Substitutions in a minibinder against a Naegleria macro domain

The target was a macro domain-containing protein from Naegleria: MRSSMMNAVGKESVLLLEHIFKSDHGKQLVLQVRKGDLTMEKVDAIVNAANGRLQHMSGLAGAIVKNGGQSIQIESNKIIKQLGRELENGEVVETTNGDLPCKIIFHAVGPIWSSFKSKSSPVGTEQEDFELSMCVEASLTKAIEKGFSSLSIPAISSGIFGYPKDRCAKVLFNTVEQFFKENKDKIPMDRLEVRFTNFDDETCNIFSNEFKSRY

The starting design was a minibinder of 64 residues: SDEEIEDYEDQLEFIEEEQEFLRALRNALKGNPEAEEQRELIEVSIADYQEGREEVEALLAALR

The site consisted mostly of target loops, with a helix bearing Lys81 to one side. The binder's first helix ran from that lysine past the target's Arg53, Gln55 and Met57 to its hydrophobic Ile112 and Phe116. The second helix hydrogen-bonded to target Ser58 and lay against the loop from Gly159 to Gly162. All structures and effects described here came from computational prediction, with nothing measured experimentally.

The first design carried V44Q, in the second helix, and predicted binding was essentially unchanged. Neither valine nor glutamine kept a steady contact with the target, so their difference in polarity probably mattered little. The starting design remained the running best.

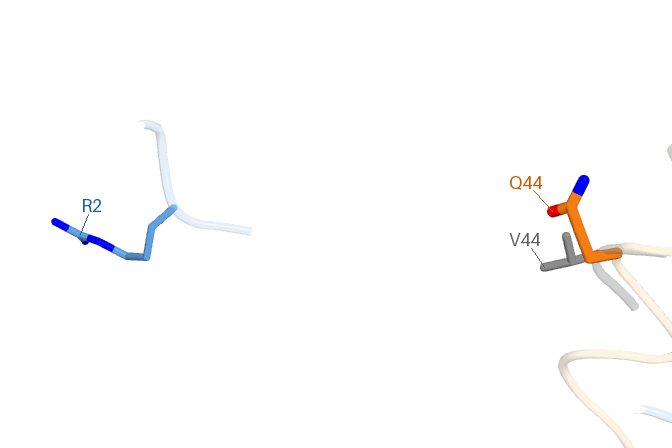
V44Q near target Arg2, with the old side chain in gray, the new one in orange and the target residue in blue. Each close-up shows one of several predicted models, with close polar atoms joined by dashes; the text goes by what most predictions agree on, which may be fewer bonds.

Q38K, in the same helix, reduced predicted binding. The glutamine had hydrogen-bonded to the backbone of target Ile160 and packed against Ile160 and Gly162. Lysine gave this up to lie on target Phe116, and binder Glu37 lost its salt bridge to target Lys165. A neutral amide seemed the better partner for the loop backbone.

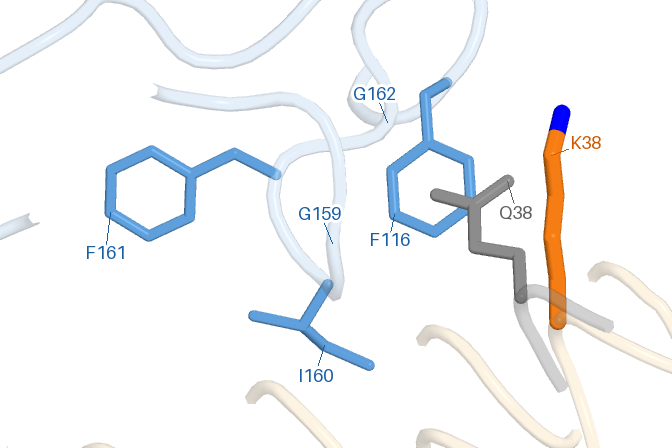
Q38K with target Phe116 and the Gly159 to Gly162 loop.

With L41M, predicted binding stayed about the same, and leucine was kept. Methionine rested on target Gly159 just as leucine had, suggesting that either hydrophobic side chain could cover the backbone that a glycine leaves accessible.

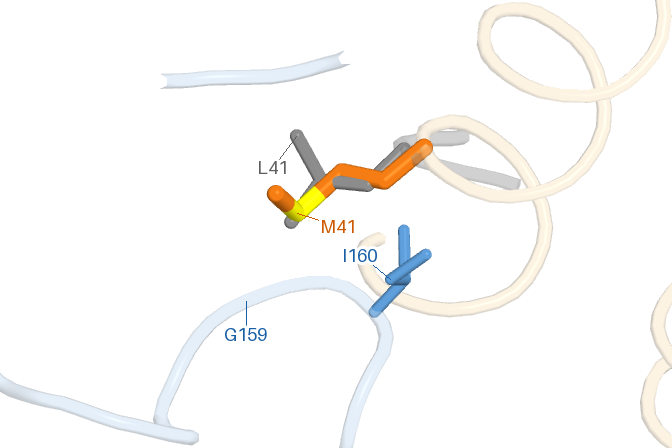
L41M beside target Gly159 and Ile160.

E17A, in the first helix, greatly improved predicted binding. The glutamate had formed a salt bridge with target Arg53, whereas alanine simply packed against it. The binder shifted, bringing its Gln11 to hydrogen-bond and pack with target Asn77, and its Phe14 onto target Ile80. Gln11 left target Met57, while binder Glu37 moved away from both Lys165 and the like-charged Asp200 of the target. The small side chain may have let the binder settle against the target helix, a gain worth more than the salt bridges. This design became the running best.

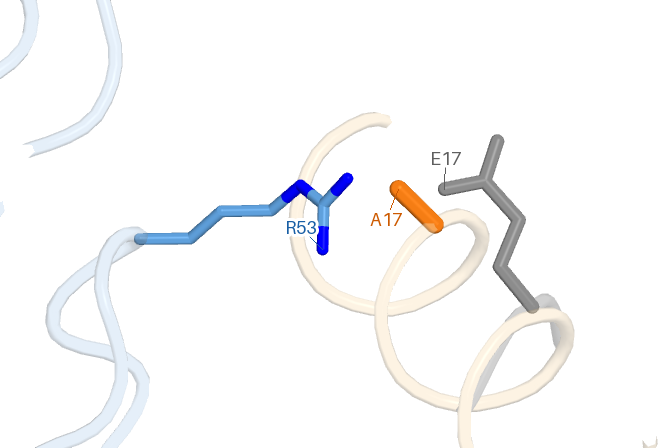
E17A beside target Arg53.

A17K, at the same position, was predicted to destabilize the complex severely. Lysine lost alanine's packing on target Arg53, and the binder's new contacts with target Asn77 and Ile80 disappeared. Repulsion from the arginine may have contributed, but since glutamate had also done much worse than alanine, small size was the likelier requirement.

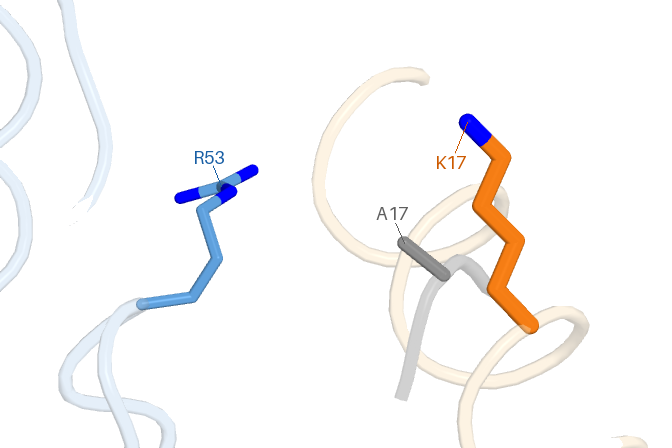
A17K beside target Arg53.

Predicted binding fell sharply with L41I. Isoleucine packed on target Ile160 in place of Gly159, and the first helix lost target Asn77 and Ile80. New contacts, including a salt bridge from binder Glu3 to target Lys81, did not compensate. Because methionine had been tolerated here, the trouble was plausibly isoleucine's branching next to the backbone.

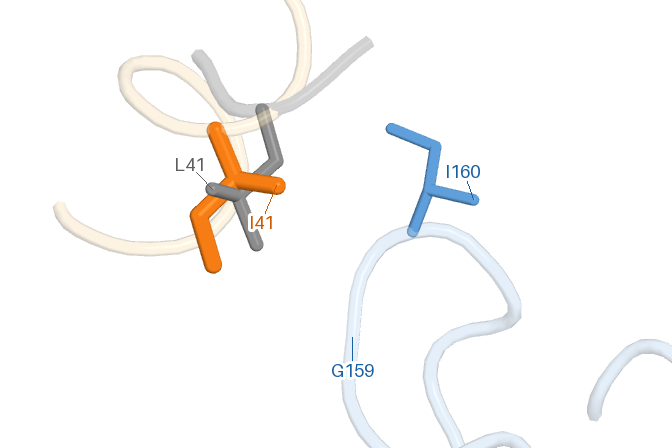
L41I with target Gly159 and Ile160.

E6A, early in the first helix, greatly reduced predicted binding. The glutamate had only grazed target Lys81, and alanine had no steady partner. The contacts with target Asn77 and Ile80 went again. A loss of longer-range attraction to the lysine was possible, but the local contacts did not explain so large an effect.

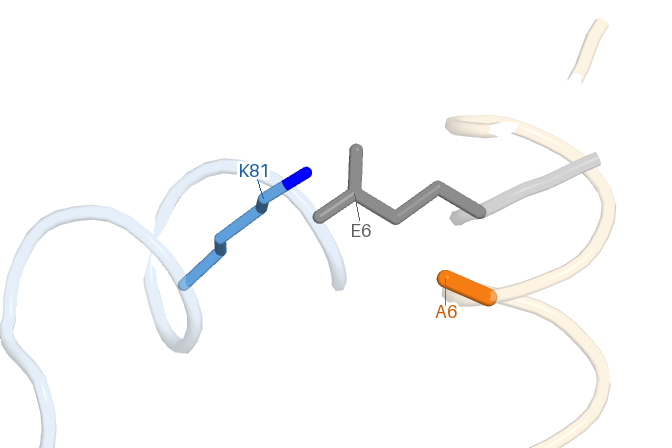
E6A near target Lys81.

The design carrying Q38L was predicted to form a much less stable complex than the running best. Leucine packed on target Phe116 and Ile160, but could not replace glutamine's hydrogen bond to the Ile160 backbone. Although binder Leu22 and Leu25 gained hydrophobic contacts, target Asn77 and Ile80 were released. Together with the lysine result, this suggested that the glutamine helped to position the binder.

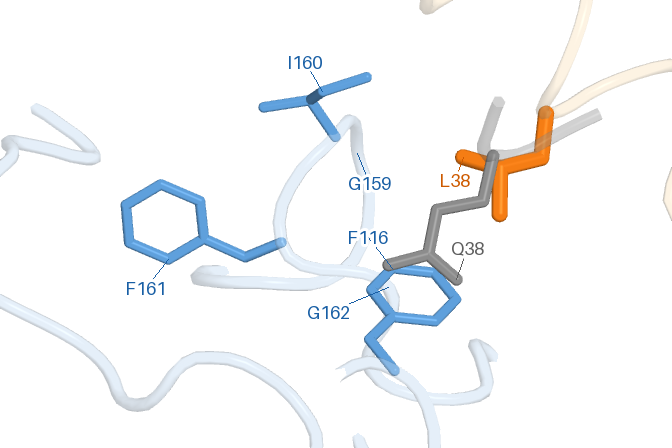
Q38L with target Phe116 and residues Gly159 to Gly162.

L29D, late in the first helix, brought a large reduction in predicted binding. Leucine had rested against target Ser115, while aspartate only brushed Phe116, and the distant contacts with target Asn77 and Ile80 were lost. Aspartate is short, charged and a poor helix former, any of which could have unsettled this end of the binder.

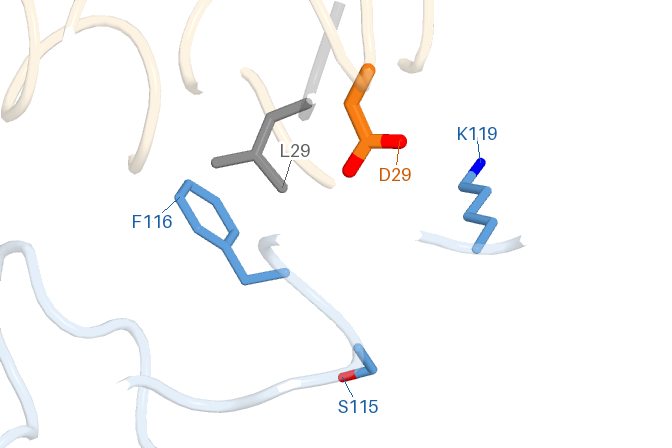
L29D near target Ser115, Phe116 and Lys119.

E18Q was predicted to destabilize the complex strongly. From the middle of the first helix, the glutamate had packed against target Asn51, Arg53 and Gln55 and formed a salt bridge with the arginine. Glutamine, despite its similar shape, held none of these, and the binder also let go of target Asn77 and Ile80. The negative charge appeared to anchor this side chain.

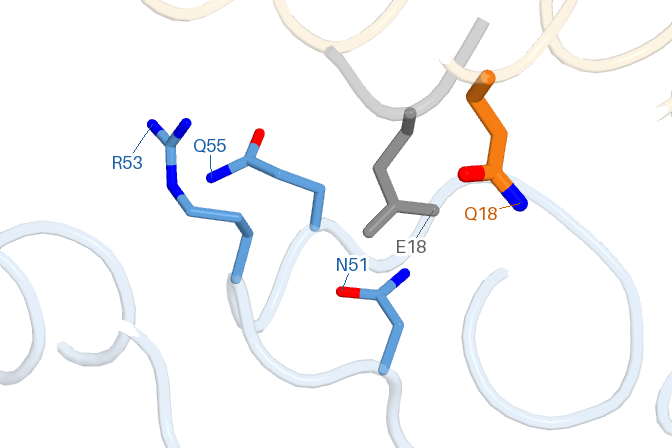
E18Q with target Asn51, Arg53 and Gln55.

F14W improved predicted binding. Phenylalanine had packed on target Arg53, Gln55 and Ile80, and tryptophan retained these while also reaching Asn77 and Lys81. Its larger ring system probably spanned the space between the target's loop and helix more fully. This design, with both E17A and F14W, became the running best.

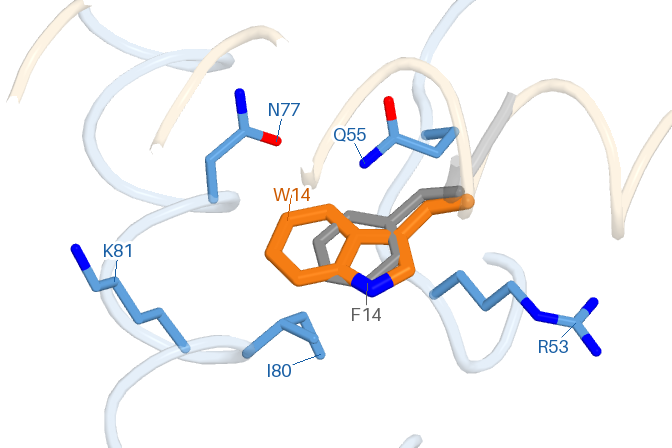
F14W among target Arg53, Gln55, Asn77, Ile80 and Lys81.

On that background, Q11K greatly reduced predicted binding. Glutamine had hydrogen-bonded to target Gln55 and Asn77, but lysine made only glancing contact with Gln55. A turn along the helix, binder Trp14 came away from target Asn77, Ile80 and Lys81 and met Asn51 instead. An amide can both donate and accept hydrogen bonds, whereas lysine's side chain only donates, which may explain the difference.

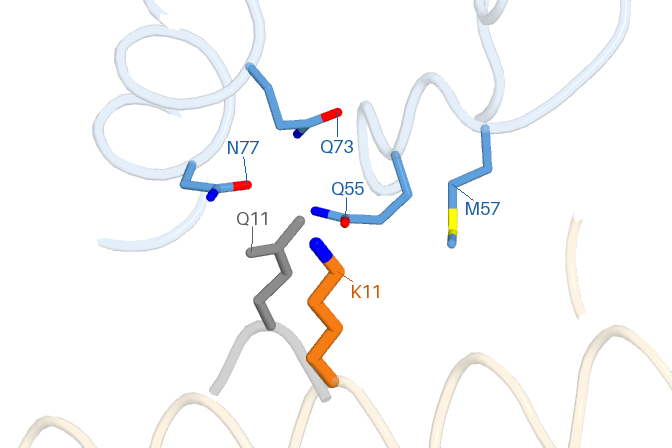
Q11K with target Gln55, Met57, Gln73 and Asn77.

L41F left predicted binding about where it was and was not carried forward. The ring kept leucine's contact with target Gly159 and added Ile160, while binder Glu37 regained its salt bridge to target Lys165. There seemed to be room for a larger side chain, though the extra contacts brought no clear benefit.

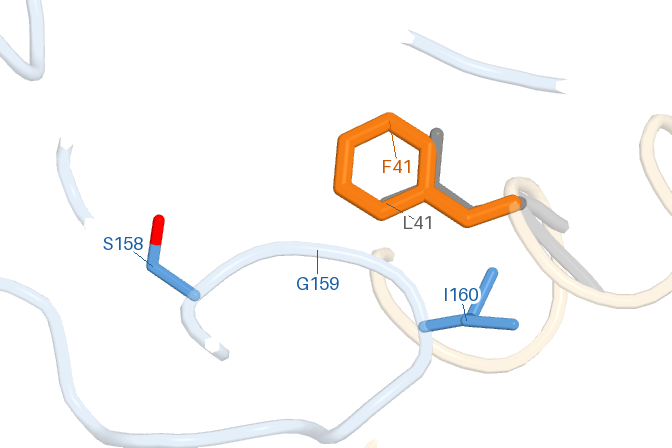
L41F beside target Ser158, Gly159 and Ile160.

For F21K, in the first helix, the prediction was a strongly destabilized complex. Phenylalanine had packed against target Ile112 and Phe161, where lysine found no lasting contact, and binder Gln11 and Trp14 both lost target Asn77. This hydrophobic patch presumably offered nothing to offset the cost of removing water from a charged group.

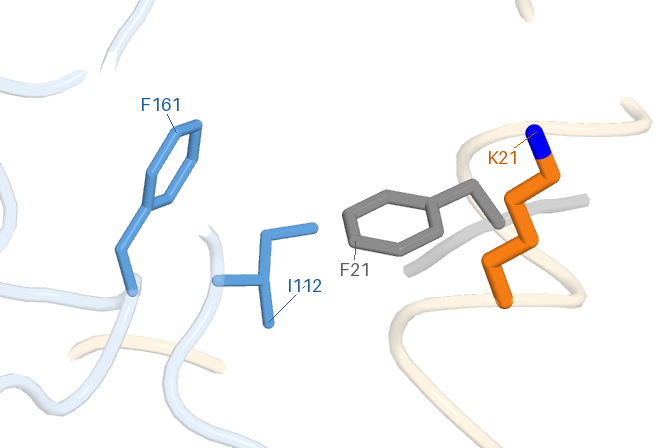
F21K near target Ile112 and Phe161.

E37M, in the second helix, made no appreciable difference to predicted binding and was not kept. The glutamate had sat close to the like charge of target Glu202. Methionine removed that pairing without making a steady contact of its own, so the repulsion was probably weak, perhaps screened by solvent.

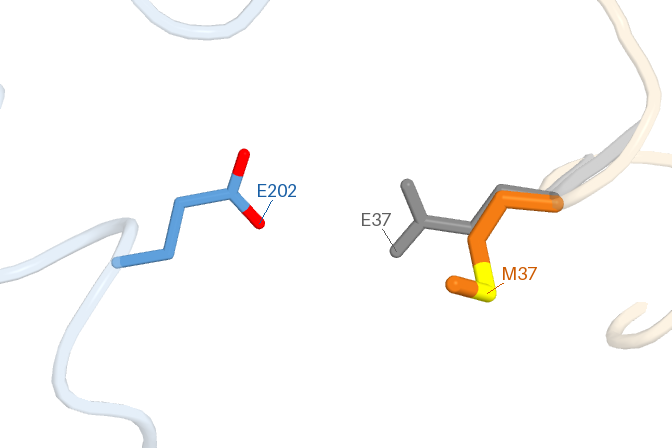
E37M near target Glu202.

The best design overall combined E17A and F14W, with a confidently modelled interface and predicted binding greatly improved over the start. Its sequence was: SDEEIEDYEDQLEWIEAEQEFLRALRNALKGNPEAEEQRELIEVSIADYQEGREEVEALLAALR

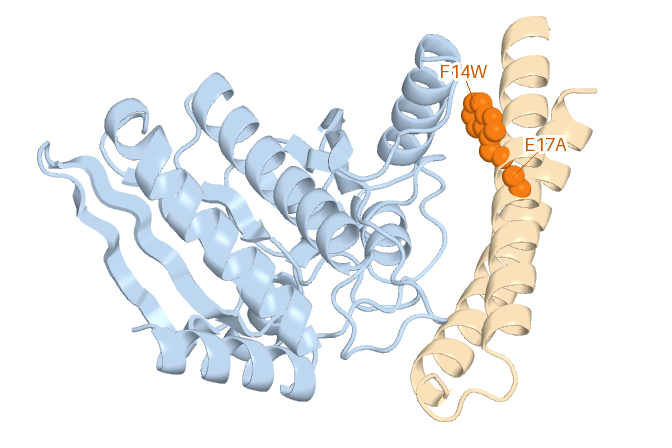
The whole final complex, with the target in pale blue, the binder in pale orange and the side chains from E17A and F14W as orange spheres.

The predictions favored a binder whose first helix joined the target's Asn51 to Met57 loop to the helix bearing Asn77, Ile80 and Lys81. On the binder, this called for a hydrogen-bonding amide at Gln11, a large aromatic at Trp14, a small side chain at Ala17 and a negative charge at Glu18. Placement mattered as much as charge, since an acid facing target Arg53 was favored at binder position 18 and disfavored at 17. Every large reduction in predicted binding came with loss of contact to target Asn77, even when the substitution was distant, which suggested a pose sensitive to changes all along the interface.

Further along the binder, the predictions favored the hydrophobic ring of Phe21 against target Ile112 and Phe161, the amide of Gln38 against the backbone of target Ile160, and leucine, methionine or phenylalanine at position 41 over target Gly159. Binder Asp7 paired with target Lys81, and binder Ser45, Asp48 and Tyr49 gathered around target Ser58, although these positions were never varied. Binder positions 37 and 44 tolerated the substitutions tried. The changes to avoid, as modelled, were lysine at binder positions 11, 17, 21 or 38, leucine at 38, isoleucine at 41, aspartate at 29, and removal of the charge at Glu6 or Glu18.